Student: Which surface of the target does this binder cover?

Tutor: The target is a GNAT acetyltransferase domain-containing protein from Polaribacter. The binder, a helical miniprotein, covers parts of several helices and adjoining loop residues, where nonpolar side chains lie beside mostly acidic ones. Every structure and binding effect here is computed, not measured.

Student: The target sequence is: MIVKAVISDAEKLSEIAMQSKAVWGYSNDGLETWREDLTITPKIFDENYICKYVLDSKIVGFYVLNNSNLDVYILEFLFIDPNYIEKGIGHELLLNAIAISKKAKRLQVLSDPNAEAFYTKYGFKVIDNIKSSIPGRLLPKMELQLR

The starting binder is: MTEEEARRIFFSSPELQAYREEFVRRFGEKEWPAYGMHLFRLMLREAERLGISAEEATRRLLARQYERSFGKR

In silico complex, binder last:
């Protein structure tokens, strides 16, 4: 069940984001570098539309959608609890985010390279490659045309 | 220092009281207990990682968190 997140969910959402990043084998020092960026803050709640996926009374995934630009929405985060991958949760979260984004002309995401194929299945196309904080690593910027 | 003493230091700090005021204004008192505890756990993590006092960790954490939470200067 996908419902809007509330600010009291912030710690759990932050934990899911950190756990999802940990799957990719980052060192503890690397993960701490990312912690500030993955901490879900009051500002993020003020500036974004946030939904969580609840399964068995637990939060198992969420997304953060920036809708401050009327023409271009940005999917800032989409994270799944690693213990719940391959259960269609990412599919349902993305479809929900796309549905909310239909008010805009385009939906963009700065994808992890490992997630590019996932977004491509929904019609997102790579429109740029952006330098990441990791030297030599590029992140595909992807876009879905909505109207 | 015990976790209980660190908790008292954190929750009595002027920096947290300023944060709490702004948080409650935006999200209400109902949401504060869980979020306040989240900040406290972040402070304990920082104090342990850097080997600094609860007082110093509180000041460092809340300066950054106030800016990241409410700042757009």

What does Tyr35Val do in the binder's third helix?

Tutor: Tyr35 rests against the target's Ile7, Ala10 and Pro42. The change is predicted to weaken binding greatly, and no reliable bound arrangement emerges. Valine is probably too short to span this nonpolar patch.

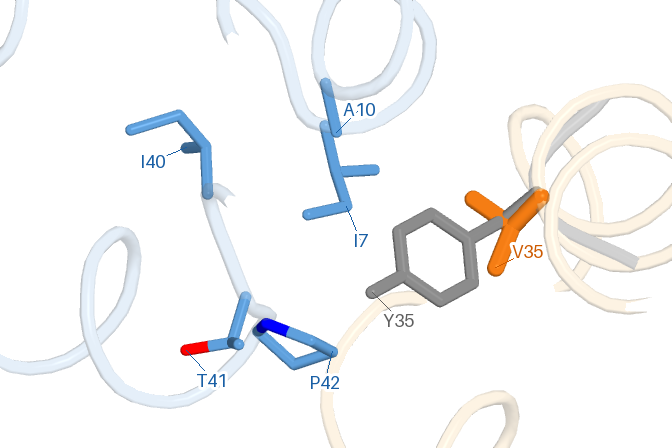
Tyr35Val overlaid on the parent pose near target Ile7, Ala10 and Pro42, with the old side chain gray, the new one orange and target residues blue. Dashes in these pictures mark polar contacts in a single prediction; the text goes by what most predictions agree on, which may be fewer bonds.

Student: What about Arg8Glu, in the first helix?

Tutor: Binder Arg8 has no lasting contact with the target. Predicted binding is essentially unchanged. Glutamate makes none either, which likely explains why reversing the charge matters so little.

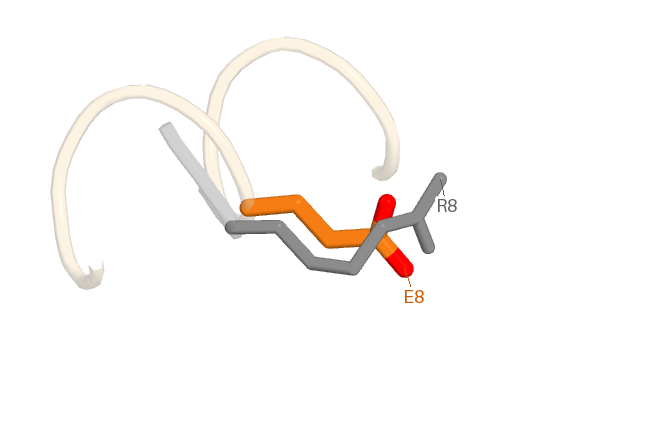
Arg8Glu, with no target residue near enough to draw.

Student: And Phe27Tyr, in the second helix?

Tutor: Phe27 lies against target Ile7, Pro42 and Phe45. Adding the hydroxyl is predicted to be harmless, with no clear gain. Tyrosine hydrogen bonds to Asp46 and the Pro42 backbone but loses Phe45, so the effects may cancel.

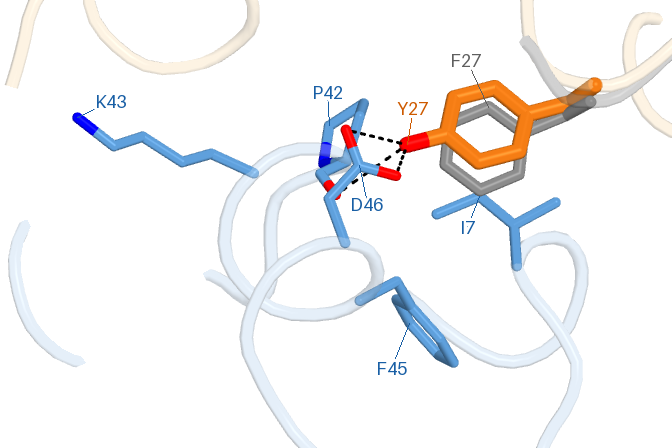
Phe27Tyr beside target Ile7, Pro42, Phe45 and Asp46.

Student: How does Arg41His fare?

Tutor: Arg41, in the third helix, leans on target Glu11 and forms a salt bridge with it. Predicted binding stays about level. Histidine still touches Glu11 and hydrogen bonds to it, which seems an adequate substitute. Binder Ala34 also meets target Ser8.

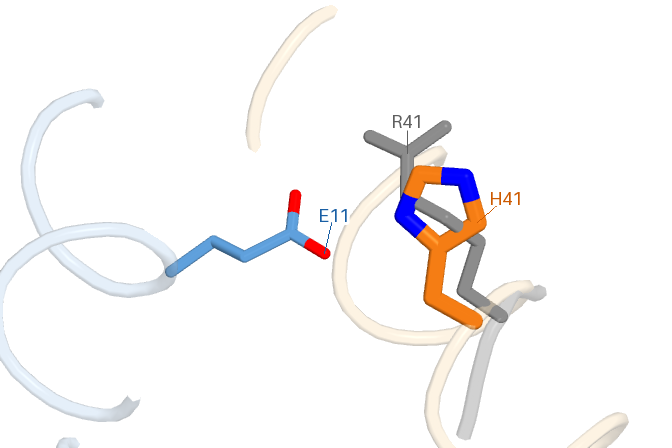
Arg41His beside target Glu11.

Student: What does Tyr35His do?

Tutor: It puts a smaller, more polar ring where tyrosine meets target Ile7, Ala10 and Pro42. The modelled interface deteriorates sharply, leaving the binder's placement uncertain. Together with valine, this suggests the site needs both size and nonpolar surface.

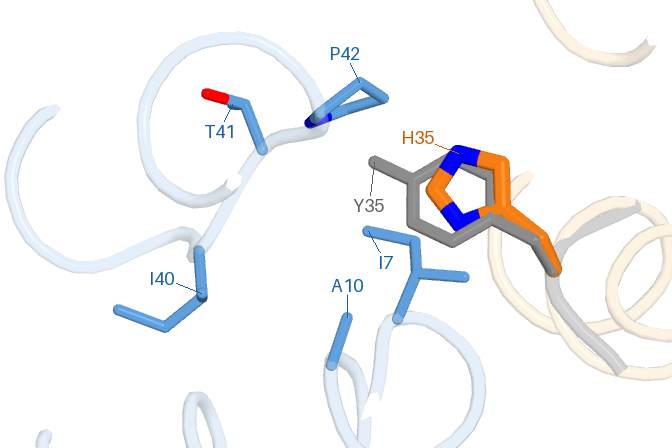
Tyr35His overlaid on the parent pose near target Ile7, Ala10 and Pro42.

Student: What about Ser69Met, in the fourth helix?

Tutor: Ser69 touches target Pro42, and its backbone hydrogen bonds to that of Lys43. Methionine is predicted to impair binding severely, with no dependable docking. A long side chain may not fit where the backbones come so close.

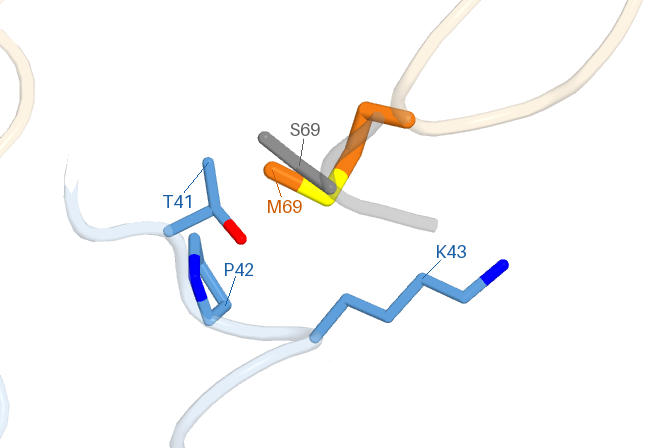
Ser69Met beside target Thr41, Pro42 and Lys43.

Student: And Arg45Tyr, in the third helix?

Tutor: Binder Arg45 lies against target Arg35, positive charge beside positive charge. Predicted binding is plainly reduced. Tyrosine touches Arg35 and Glu32 and hydrogen bonds to the latter, so the contacts don't explain the loss. Arginine's charge may suit the acidic surroundings despite its neighbor.

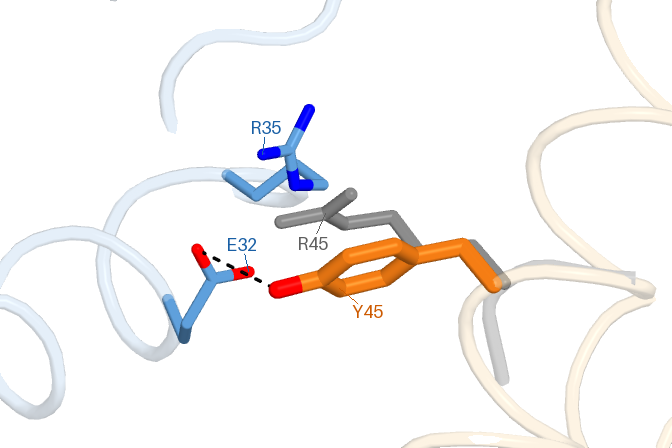
Arg45Tyr beside target Glu32 and Arg35.

Student: What happens with Tyr19Phe?

Tutor: Tyr19, in the second helix, only grazes target Pro42. Removing its hydroxyl is predicted to strengthen binding plainly, and this variant becomes the parent sequence. Phenylalanine also just brushes Pro42. Binder Ala34 now meets target Ser8, but that happens with Arg41His too, without benefit, so the contacts leave the gain unexplained.

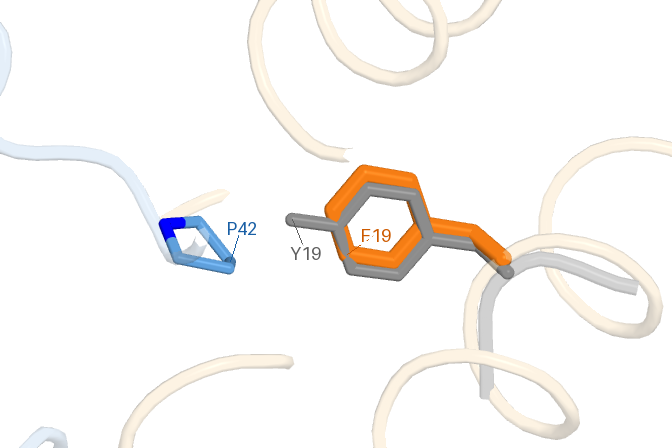
Tyr19Phe near target Pro42.

Student: With Phe19 in place, what does Gln65Met do?

Tutor: Gln65, in the fourth helix, hydrogen bonds to target Glu36. The modelled interface is about as good as before. Methionine settles against Thr39 instead, and binder Tyr35 gains a hydrogen bond to the target's Ile40 backbone, perhaps an even trade. The parent sequence keeps glutamine.

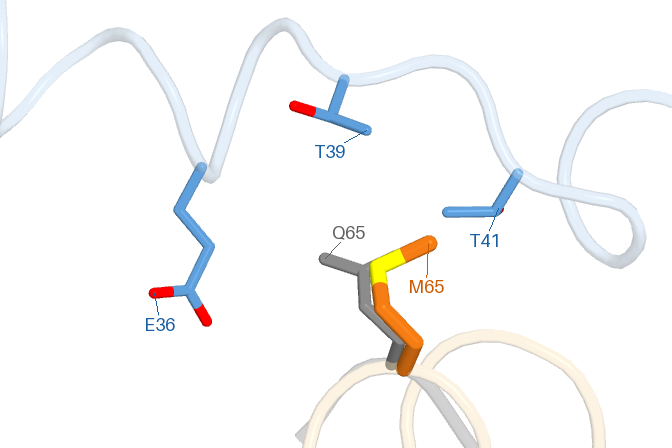
Gln65Met among target Glu36, Thr39 and Thr41.

Student: And Arg26Asn, in the second helix?

Tutor: Arg26 forms a salt bridge with target Asp46. This change is predicted to be very harmful. Asparagine holds no steady contact, presumably because it lacks both the reach and the charge to pair with the aspartate.

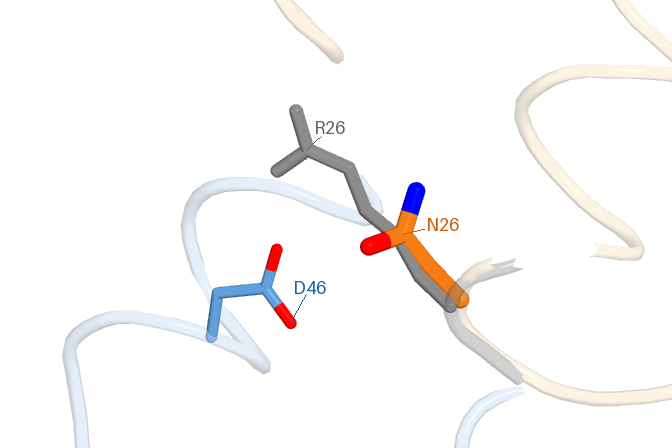
Arg26Asn near target Asp46.

Student: How about Glu31Trp, in the third helix?

Tutor: Glu31 sits against target Ile7 and hydrogen bonds to both the side chain and backbone of Ser8. Predicted binding is greatly reduced, and no trustworthy complex results. Tryptophan cannot accept hydrogen bonds as a carboxylate does, and its bulk may crowd the site.

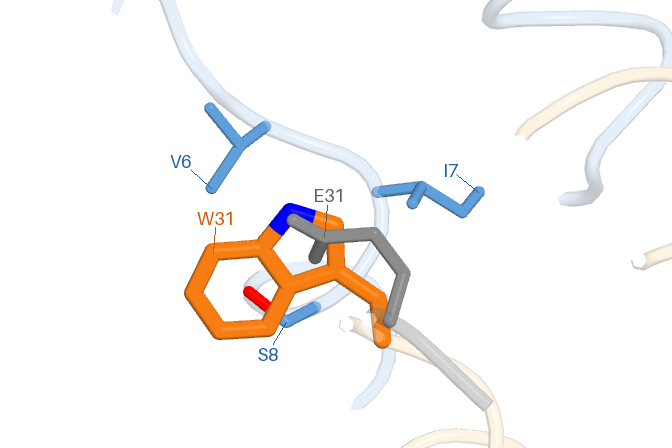
Glu31Trp overlaid on the parent pose near target Val6, Ile7 and Ser8.

Student: What does His38Phe do, further along that helix?

Tutor: His38 touches only target Glu11. The modelled interface improves greatly, and the change joins Phe19 in the parent sequence. Phenylalanine contacts Ala10, Glu11, Ser14 and Thr39, while binder Tyr35 hydrogen bonds to the target's Ile40 backbone. That bond also appears with Gln65Met, so the likelier cause is the nonpolar ring fitting more fully against the target.

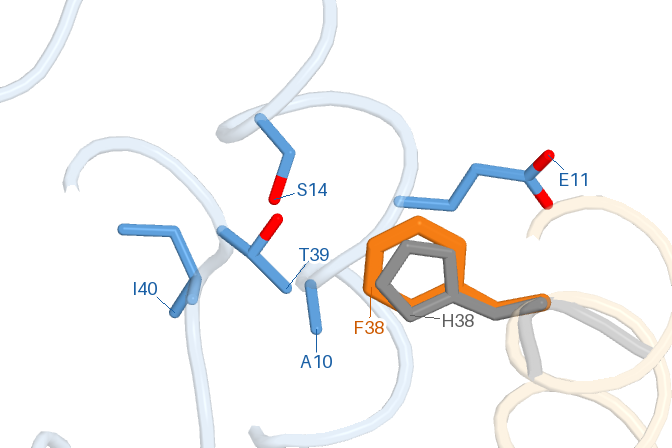
His38Phe among target Ala10, Glu11, Ser14 and Thr39.

Student: What about Arg8Glu in this parent sequence?

Tutor: Binder Arg8 still has no stable partner on the target. Again, predicted binding is unchanged. Glutamate finds no partner either, as expected away from the interface.

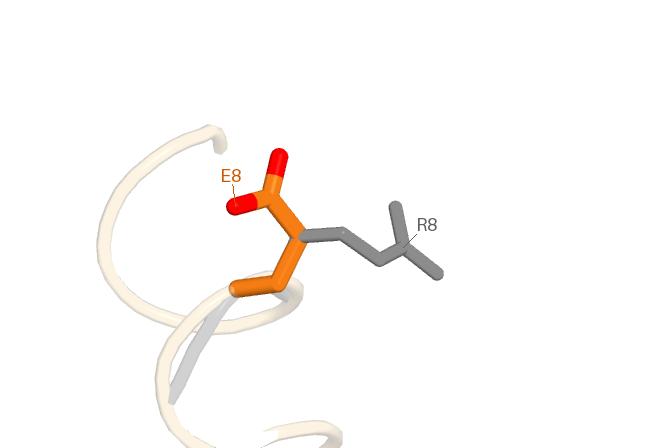
Arg8Glu, with no target residue within drawing range.

Student: And Phe38Arg?

Tutor: Phe38 nestles among target Ala10, Glu11, Ser14 and Thr39. Arginine is predicted to weaken binding drastically, and the binder has no convincing position. Although Glu11 offers an opposite charge, the results for histidine, phenylalanine and arginine suggest this spot prefers a nonpolar ring.

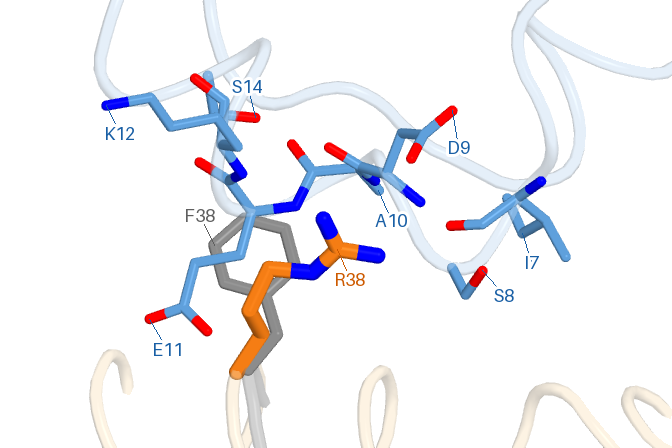
Phe38Arg overlaid on the parent pose near target Ala10, Glu11 and Ser14.

Student: How does Ala18Arg fare, in the second helix?

Tutor: Ala18 makes no persistent contact with the target. The change is predicted to be harmless, though no help. Arginine forms none either, so its charge probably has nothing to pair with across the interface.

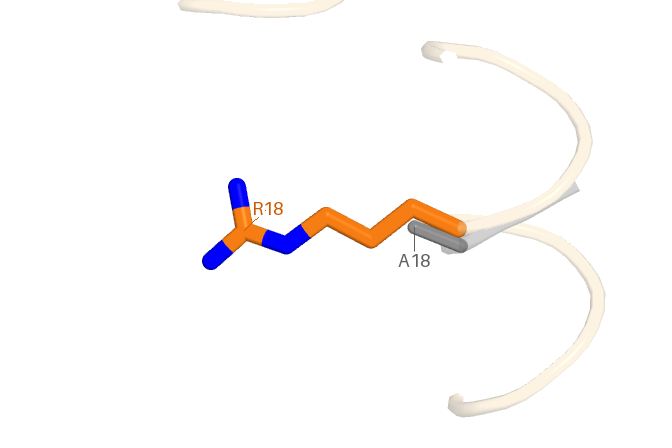
Ala18Arg, with no target residue close enough to show.

Student: What about Phe23Trp, in the same helix?

Tutor: Phe23 presses against target Ile7 and Pro42. The modelled interface deteriorates badly, and no bound geometry can be trusted. The larger ring system probably overfills a space that suits phenylalanine.

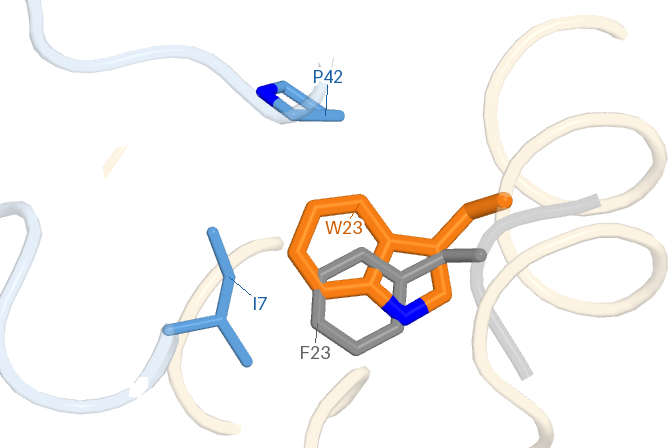
Phe23Trp beside target Ile7 and Pro42.

Student: And Phe27Met?

Tutor: Phe27 reaches target Ile7, Pro42 and Phe45. Methionine is predicted to impair binding plainly. It keeps Ile7 and Pro42 but loses Phe45. Elsewhere, binder Glu31 loses its bond to the Ser8 backbone, and binder Gln65 its bond to Glu36. Binder Arg68 stops resting against Glu36 and bonds to the Asp37 backbone, while binder Glu46 nears the like-charged Glu36. Tyrosine also loses Phe45 at no net cost, so the missing ring, with no new bonds at this position to compensate, may be the problem.

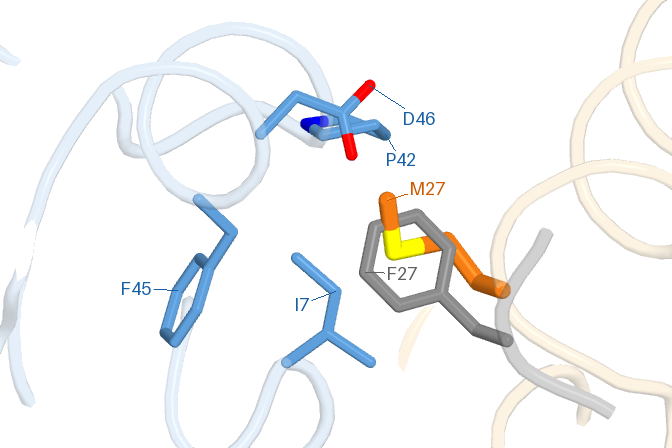
Phe27Met beside target Ile7, Pro42, Phe45 and Asp46.

Student: Which design comes out best overall?

Tutor: The one carrying Tyr19Phe and His38Phe. Its predicted binding is greatly improved over the start, and its interface is modelled with confidence. Its sequence is: MTEEEARRIFFSSPELQAFREEFVRRFGEKEWPAYGMFLFRLMLREAERLGISAEEATRRLLARQYERSFGKR

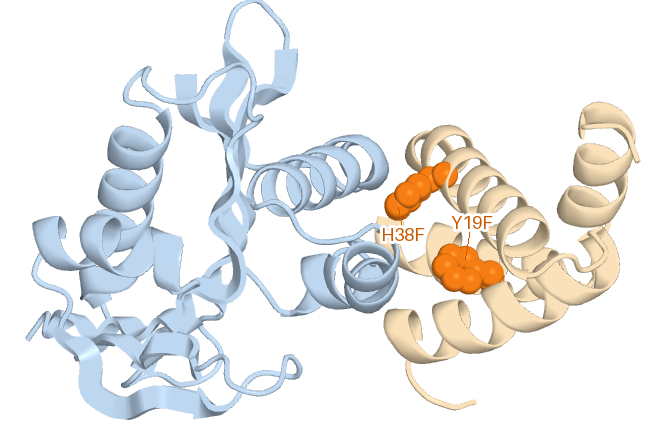
The final complex, with the target pale blue, the binder pale orange and the changed side chains as orange spheres.

Student: So what does this target want from a binder?

Tutor: The predictions favor aromatic rings around the target's Ile7, Ala10 and Pro42: phenylalanine at binder position 23, phenylalanine or tyrosine at 27, and tyrosine at 35. Phenylalanine at 38, reaching toward target Ser14 and Thr39, gives the largest predicted gain. Phenylalanine is also preferred to tyrosine at 19, for unclear reasons.

Around that core, they favor binder Arg26 paired with target Asp46, Glu31 bonded to target Ser8, and a small Ser69 where the backbones meet. Binder Arg45 is worth keeping, and in the final model it forms a salt bridge with target Glu32. Binder Arg49 and Arg64 pair with target Glu32 and Glu36 respectively, and Arg68 also pairs with Glu36, though no variant tests these. Binder positions 8, 18, 41 and 65 tolerate the changes tried.

The predictions argue against smaller side chains at 35, losing the ring at 27, added bulk at 23, 31 or 69, a short neutral residue at 26, and arginine at 38.